# Side-chain swaps in a minibinder against an RsbRD N-terminal domain protein

The target is an RsbT co-antagonist protein RsbRD N-terminal domain-containing protein from Desulfovibrionaceae, possibly a single domain of it: MSLVQKLSERKEDLTAKWYDLVLSSYPKETQEVWRSNKDQFTNPVGVTIKKVTGELFDLILEWKSADDLAKSLEELIKIRTVQDFAPSKALSFVFLFKKLLRDEFMEELKKEGKLDELLAFEARIDNLGLIAFDIYTKNRDLIAQMRIEEVKRSHHMLLRRVNKIEDASAKGAGQV

The starting binder has 75 residues: DDVDAVGYRLFRGFKQGKLTVDEVLDKAEKYAYEEANEEDKKKILKIVSKVREAKKGIKDPDVLAGNFIFYALNA

Predicted starting complex, target first:
Amino acid sequence: MSLVQKLSERKEDLTAKWYDLVLSSYPKETQEVWRSNKDQFTNPVGVTIKKVTGELFDLILEWKSADDLAKSLEELIKIRTVQDFAPSKALSFVFLFKKLLRDEFMEELKKEGKLDELLAFEARIDNLGLIAFDIYTKNRDLIAQMRIEEVKRSHHMLLRRVNKIEDASAKGAGQV
Amino acid sequence: DDVDAVGYRLFRGFKQGKLTVDEVLDKAEKYAYEEANEEDKKKILKIVSKVREAKKGIKDPDVLAGNFIFYALNA
Repeated sequence: MSLVQKLSERKEDLTAKWYDLVLSSYPKETQEVWRSNKDQFTNPVGVTIKKVTGELFDLILEWKSADDLAKSLEELIKIRTVQDFAPSKALSFVFLFKKLLRDEFMEELKKEGKLDELLAFEARIDNLGLIAFDIYTKNRDLIAQMRIEEVKRSHHMLLRRVNKIEDASAKGAGQV
Repeated sequence: DDVDAVGYRLFRGFKQGKLTVDEVLDKAEKYAYEEANEEDKKKILKIVSKVREAKKGIKDPDVLAGNFIFYALNA
């Protein structure tokens, strides 16, 4: 049985484990809320994480559309970027998937003489990591621009206050 | 300011410990009535309503703030 076929047969189990690995970067209390609440209206973040891990699993196995991979990755990376995760933590879920597959299949595939299939599949995951880095960088730049504009607005408001103080001082000094 | 920028500004106040979830929602609502155009007002009030509804069943402030910024970025 090929690695791709083994993965397809275990999709539900592996995506559930991958979801748990993504959640492991959050506080335990948050993880418990997200696991127990399946309602998209009260728990959109948790529902999105689960949706994205399922989508990415299929897209990695198919390996046909870089655009579809990027769209799915961005849904998750966008969230983690605004949560102010460092790049290593924001993107770790990609490499945790690689670790998951090694933990689940490495000994079996080695016995079957199919270790090359695992290495080839890991090359897909490495490329996914590069795509994720591009997306993280784009989203980080957008956030940095929002912060720059916020500082500019605060600076303009401060200058208006200084001008009002100077005008009031000039009027008072002009009185005799 | 558009919905993304206001949402991000208020979310940062929460992350820095300067604002509670309730203060984020109150300030968002105040901005909607006092400063936002009609389109942004509708979006922001919908976001505030969704997060307040979630507060009935969820007490974790980090989850609630996460919902707020999620909706702001997807408005």

The site has two main parts. Binder helix 1 lies against target Ile143, Met146, Arg147 and Glu150. Binder helix 4 covers a largely nonpolar patch formed by target Pro44, Val45, Thr48, Ile79 and Val82, and reaches the target's Phe41–Thr42 loop, Thr30 and Val33.

All structures and effects on binding here are computed predictions, not laboratory measurements. Each variant is made from the best design so far, called the parent, and compared with it. Swaps are always in the binder, and a binder residue's contact partners always belong to the target.

1. What happens when p.Asp4Leu, p.Ile58Leu and p.Asn67Phe come together? Asp4 grazes target Met146, Ile58 rests on Val33 and Thr42, and Asn67 hydrogen-bonds to the Thr42 backbone while touching Pro44. The variant ranks worse than the parent and has no reliably predicted binding position. Phenylalanine cannot supply asparagine's hydrogen bond, which may matter, but the three effects cannot be separated here.

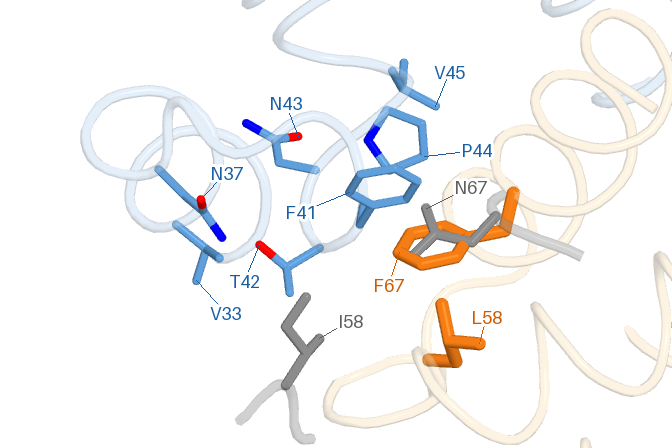
Swaps p.Asn67Phe and p.Ile58Leu near target Val33, Thr42 and Pro44, with old side chains gray, new ones orange and target residues blue. In every panel, a dashed line is a polar contact in that particular model; the text follows the consensus of the predictions, so the two can differ.

2. Can nonpolar residues stand in for one another, as in p.Ile58Leu, p.Phe70Ile and p.Leu73Met? Ile58 touches target Val33 and Thr42, Phe70 spans Pro44, Val45, Thr48 and Ile79, and Leu73 meets Val82. Predicted affinity falls, and the binder's placement becomes uncertain. All three positions stay hydrophobic, so shape probably matters at one or more of them.

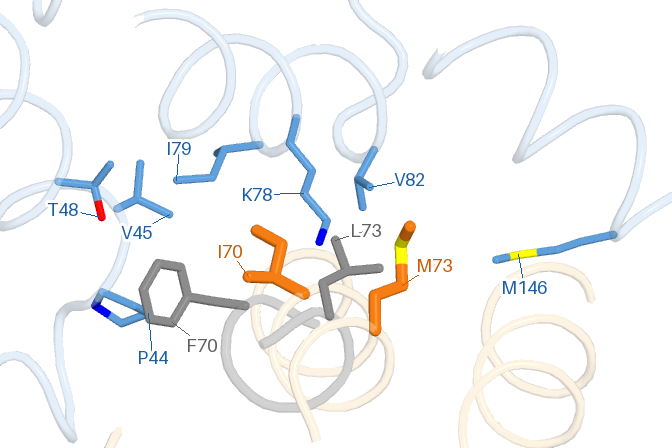
Swaps p.Phe70Ile and p.Leu73Met beside target Pro44, Val45, Ile79 and Val82.

3. What does p.Asn67Asp, which keeps nearly the same shape, do against target Pro44 and the Thr42 backbone? It scores below the parent, with no dependable model of the complex. Asparagine's amide can donate a hydrogen bond to a backbone carbonyl, whereas aspartate's charged carboxylate cannot, and that difference is the likely cost.

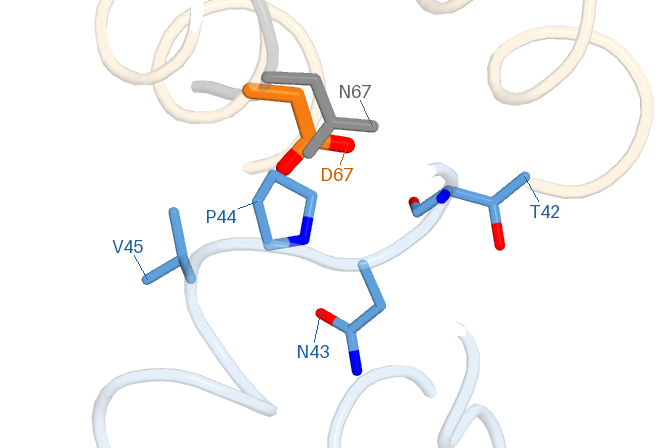
Swap p.Asn67Asp next to target Thr42, Asn43 and Pro44.

4. How does p.Asp4Leu fare alone, given that Asp4 only brushes target Met146? Predicted affinity rises sharply, and this variant becomes the parent. Leu4 settles against Met146, as does binder Ala5. Binder Tyr8 gains contact with Val82 and a hydrogen bond to Asp84, and binder Arg9 no longer crowds Arg153. A nonpolar partner for methionine seems to seat the whole helix better. In the first variant, the accompanying swaps evidently outweigh this benefit.

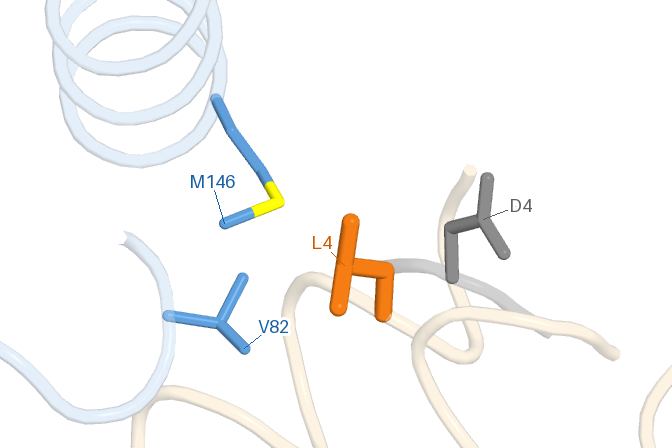
Swap p.Asp4Leu with target Met146 and Val82.

5. What comes of a larger ring, p.Tyr8Trp? Tyr8 lies against target Val82, Ile143, Met146 and Arg147 and hydrogen-bonds to Asp84. The swap is computed to be unfavorable. Tryptophan keeps those packing partners but bonds to the Val82 backbone in place of Asp84. Its bulk may fit less comfortably, though the contacts offer no clear explanation.

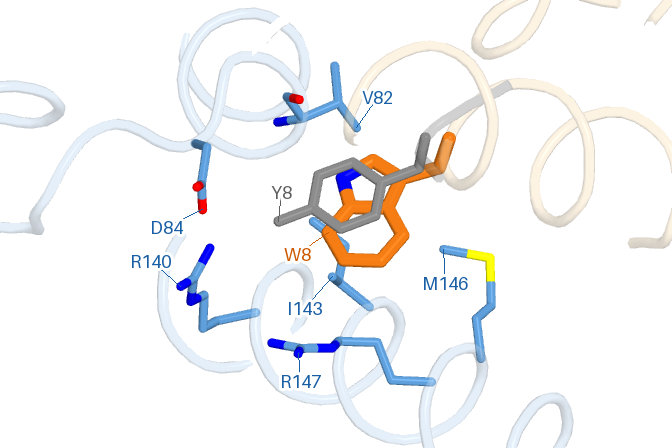
Swap p.Tyr8Trp among target Val82, Asp84, Ile143, Met146 and Arg147.

6. Where do p.Asp2Glu, p.Phe70Leu and p.Asn74Tyr lead? Asp2 has no steady partner, Phe70 covers the patch around target Pro44 and Ile79, and Asn74 just reaches Lys78. The variant ranks far worse, and the binder cannot be placed with confidence. Losing the broad Phe70 ring is a plausible cause, although either of the other swaps could contribute.

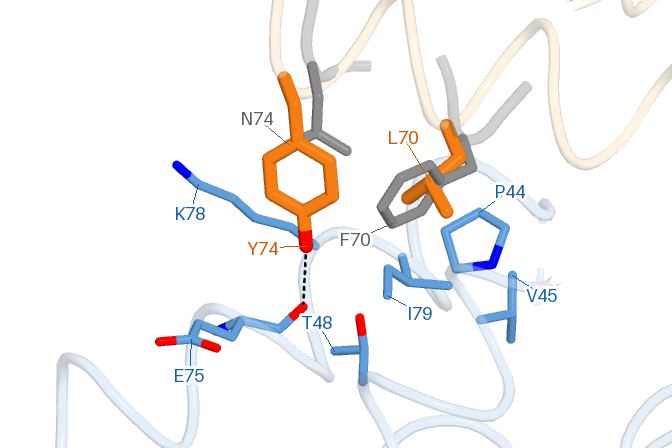
Swaps p.Phe70Leu and p.Asn74Tyr near target Pro44, Val45, Lys78 and Ile79.

7. How does p.Leu73Tyr change things on helix 4, where leucine sits against target Lys78, Ile79 and Val82? Predicted affinity falls steeply. Tyrosine reaches Leu142 and hydrogen-bonds to Asn139, but gives up Ile79. Meanwhile binder Tyr8 loses Val82, and binder Arg9 loses a salt bridge to Glu150 and approaches the like-charged Arg153. The longer side chain appears to make its new contacts at the expense of helix 1.

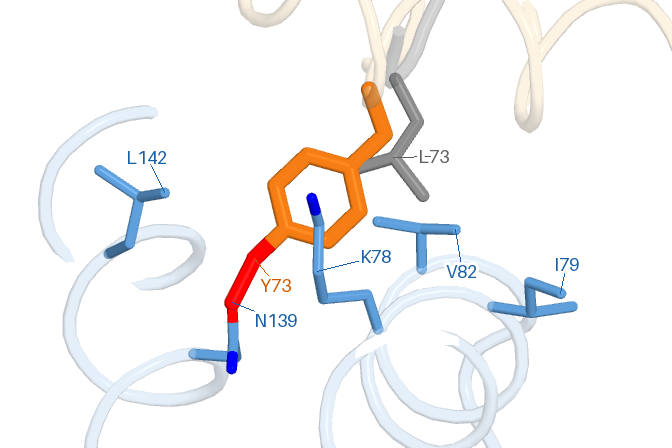
Swap p.Leu73Tyr with target Lys78, Ile79, Val82, Asn139 and Leu142.

8. What if p.Tyr8Gln replaces the tyrosine that bonds to target Asp84 and touches Val82, Ile143, Met146 and Arg147? The variant ranks about level with the parent, which is kept. Glutamine still touches Val82 and Ile143, and hydrogen-bonds to Arg147 and the Val82 backbone. Binder Lys15 gains bonds to the Gln83 and Asp84 backbones, while binder Ala54 loses Thr42. The new polar contacts may offset the lost packing.

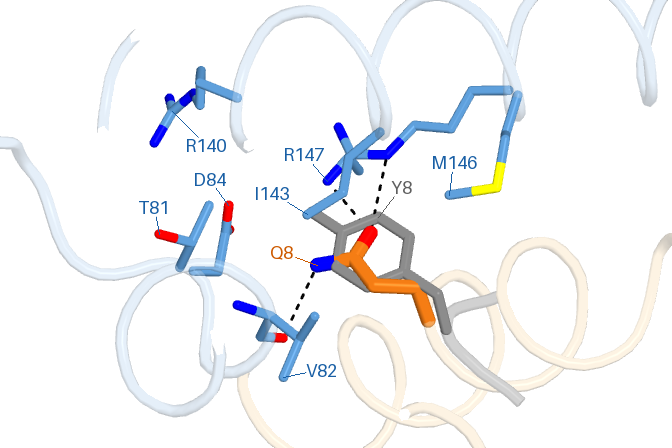
Swap p.Tyr8Gln among target Val82, Asp84, Ile143 and Arg147.

9. What follows from p.Phe11Ala, which removes a helix 1 ring resting on target Gln83? It scores far below the parent, and no trustworthy binding arrangement emerges. The ring may cover Gln83, brace the binder's own helices, or both. A short list of contacts can understate a residue's role.

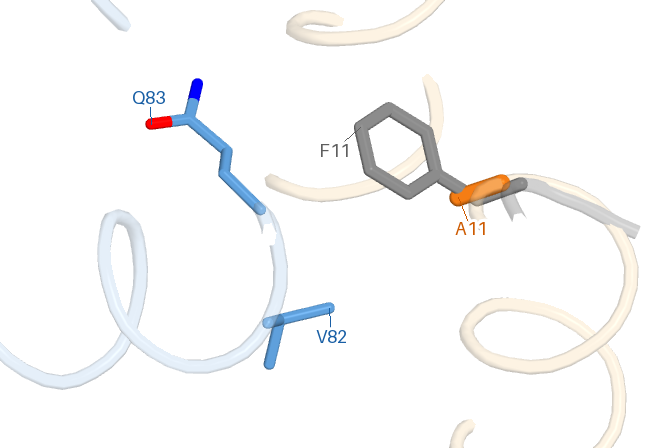
Swap p.Phe11Ala beside target Val82 and Gln83.

10. How does p.Asn67Tyr do, placing a ring with a hydroxyl where asparagine meets target Pro44 and bonds to the Thr42 backbone? It is computed to be strongly unfavorable, leaving the complex poorly defined. Tyrosine can donate a hydrogen bond, but from much farther out. Together with the aspartate result, this suggests a need for a compact donor.

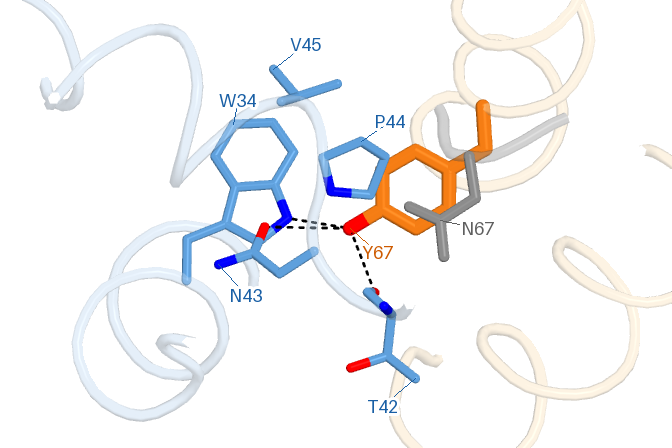
Swap p.Asn67Tyr near target Trp34, Thr42 and Pro44.

11. What is the effect of p.Asp60Asn, in a binder loop whose aspartate hydrogen-bonds to the side chain and backbone of target Thr30? The variant ranks better and takes over as parent. Asn60 only skims Glu29, Thr30 and Val33, so added contacts do not explain the gain. Asp60 lies near Glu29 in the starting design, and removing its negative charge may be worth more than the lost bonds.

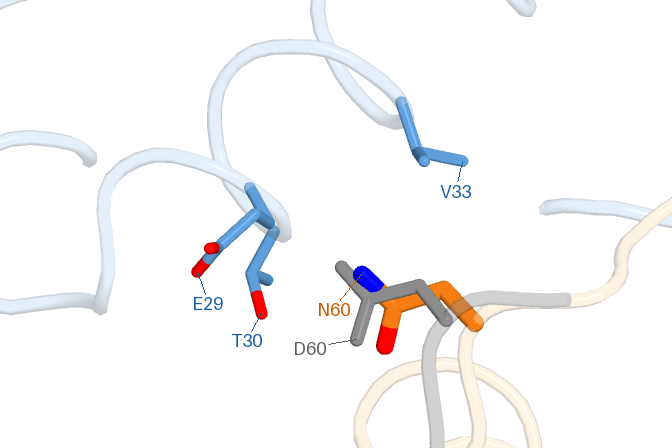
Swap p.Asp60Asn with target Glu29, Thr30 and Val33.

12. Binder Arg12 sits near the similarly positive target Arg147, so what does reversing its charge with p.Arg12Asp do? Predicted affinity is essentially unchanged, and the parent stays. Asp12 now lies near the negative Asp84. With both charges present on this part of the target, the swap probably trades one repulsion for another.

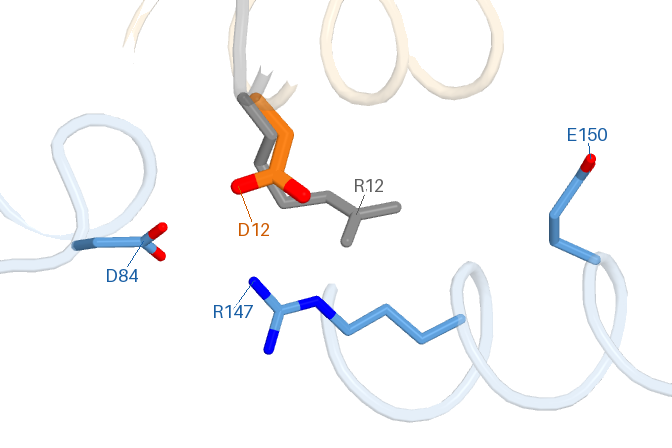
Swap p.Arg12Asp near target Asp84, Arg147 and Glu150.

13. How do p.Arg9Lys, p.Phe70Met and p.Leu73Trp combine? Arg9 grazes target Glu150, Phe70 covers Pro44, Val45, Thr48 and Ile79, and Leu73 touches Lys78, Ile79 and Val82. The result ranks far worse. Lys9 leans on Glu150, Met70 retains only Val45, and Trp73 leaves Ile79 while extending to Asn139, Leu142 and Ile143. Binder Tyr8 also loses packing against Val82 and Asp84. Thinner coverage at 70 and extra bulk at 73 may both contribute.

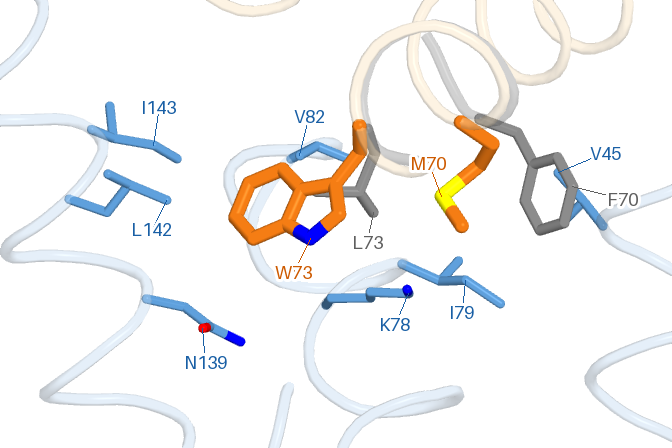
Swaps p.Leu73Trp and p.Phe70Met among target Val45, Ile79, Val82, Asn139 and Leu142.

14. What happens when p.Gly66Asn adds a side chain to helix 4, where glycine scarcely reaches target Val45? The swap is computed to be favorable and is carried forward. Asn66 lies against Trp34 and hydrogen-bonds to Gln83, while binder Asp62 gains a hydrogen bond to Thr30. The amide seems to fill unused space with a polar partner in reach.

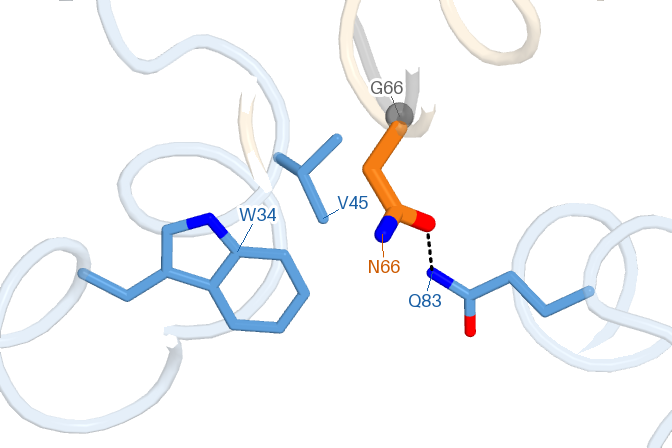
Swap p.Gly66Asn with target Trp34, Val45 and Gln83.

15. Does it matter if p.Phe70Tyr adds a hydroxyl to the ring over target Pro44, Val45, Thr48 and Ile79? The variant scores about even with the parent, so phenylalanine remains. Tyrosine keeps all of those partners except Thr48. This fits the idea that the aromatic ring does most of the work here.

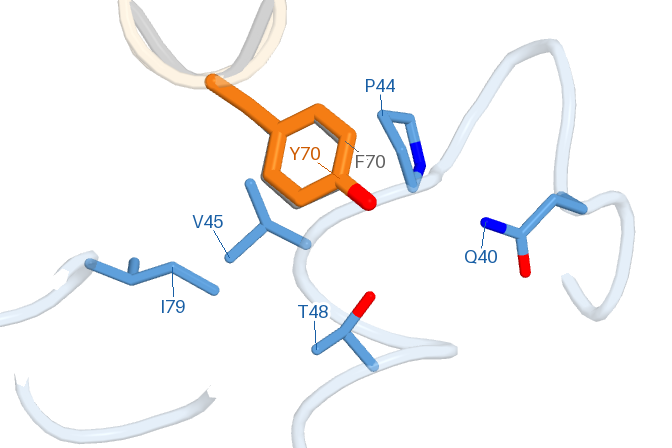
Swap p.Phe70Tyr beside target Pro44, Val45, Thr48 and Ile79.

16. What do p.Asp1Ser, p.Asp2Arg and p.Phe11Tyr do together? In this parent, Asp1 brushes target Met146, Asp2 forms a salt bridge with Arg153, and Phe11 rests on Gln83. Predicted affinity rises, and all three swaps pass into the parent. Ser1 has no lasting contact, and Tyr11 stays on Gln83. Arg2 forms a salt bridge with Glu150 and lies against Arg153 despite their like charges, while binder Ala5 gains contact with Glu150. Closer engagement of Glu150 may help, but no single swap can take the credit.

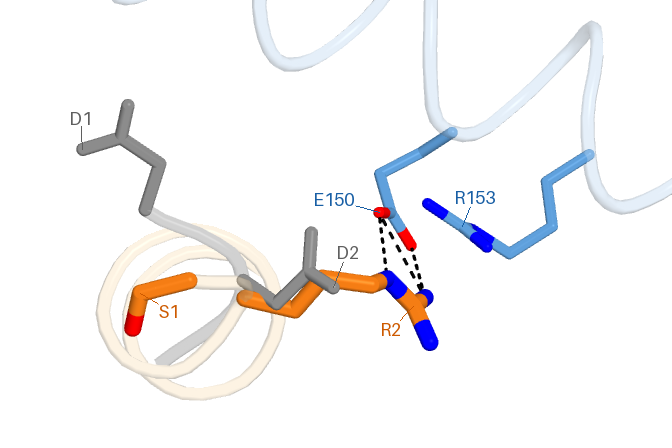
Swaps p.Asp2Arg and p.Asp1Ser near target Glu150 and Arg153.

17. What about p.Arg2Leu, p.Arg12Ala and p.Leu73Phe? Arg2 pairs with target Glu150 and Arg12 now pairs with Asp84, though each also has a target arginine nearby, and Leu73 touches Lys78, Ile79 and Val82. The variant scores below the parent. Leu2 lies along Glu149, Glu150 and Arg153, Ala12 has no steady partner, and Phe73 exchanges Ile79 for Asn139. Binder Tyr8 gains a hydrogen bond to Arg140 but loses Met146. The missing salt bridges, the ring at 73, or both could be responsible.

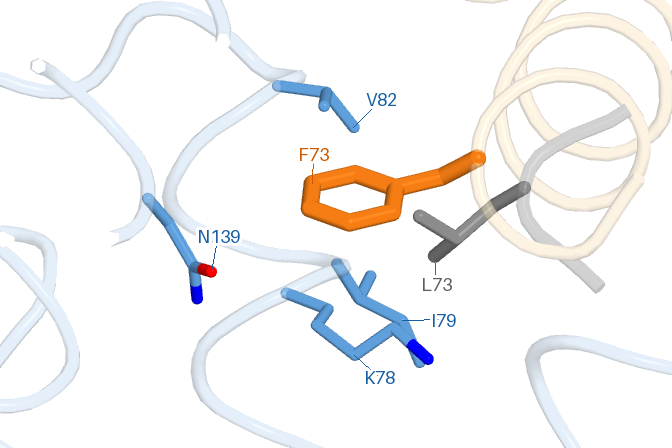
Swap p.Leu73Phe with target Lys78, Ile79, Val82 and Asn139.

18. How does a positive charge, p.Tyr8Arg, compare with the tyrosine that bonds to target Asp84 and touches Val82, Ile143, Met146 and Arg147? Predicted affinity holds roughly steady, and the parent is retained. Arginine forms a salt bridge with Asp84, hydrogen-bonds to the Val82 backbone and rests on Ile143. As with glutamine, polar bonds seem to make up for reduced packing.

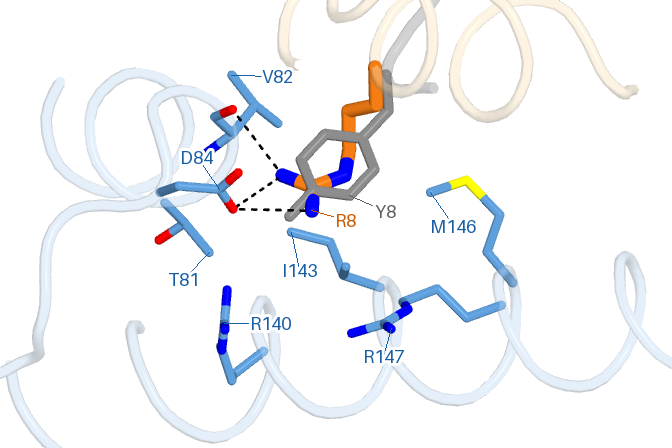
Swap p.Tyr8Arg among target Val82, Asp84, Ile143 and Arg147.

The best design overall is variant 16, which carries p.Asp1Ser, p.Asp2Arg, p.Asp4Leu, p.Phe11Tyr, p.Asp60Asn and p.Gly66Asn. It ranks far better than the start, and its interface is predicted with confidence.

Its sequence is: SRVLAVGYRLYRGFKQGKLTVDEVLDKAEKYAYEEANEEDKKKILKIVSKVREAKKGIKNPDVLANNFIFYALNA

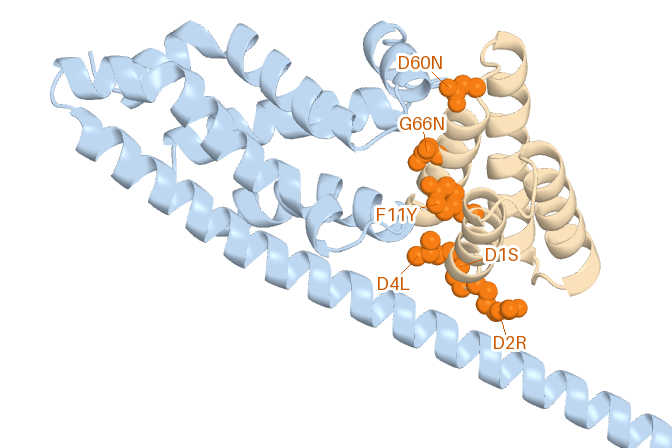
The whole final complex, with the target pale blue, the binder pale orange and side chains that differ from the start as orange spheres.

What, then, does this target want from a binder? On helix 1, the predictions favor a nonpolar leucine at position 4 against target Met146, the swap with the largest computed gain, and an aromatic ring at 11 over Gln83. Position 8 is more permissive: tyrosine, glutamine and arginine rank alike, each combining packing on Ile143 with polar bonds around Val82 and Asp84. Arginine at 2, paired with target Glu150, is favored only as part of a group of swaps.

On helix 4, the predictions favor asparagine at 66 for target Trp34 and Gln83, asparagine at 67 for the Thr42 backbone, phenylalanine or tyrosine at 70 over Pro44, Val45 and Ile79, and leucine at 73 against Ile79 and Val82. In the preceding loop, neutral asparagine is preferred to aspartate at 60, near target Glu29.

The predictions argue against tryptophan at binder position 8, alanine at 11, and an acid or a large ring at 67. They also discourage rings at 73, all of which lose target Ile79, although only tyrosine is tested alone. Every variant without a ring at 70 ranks worse, but each has other swaps too, so that warning is less certain.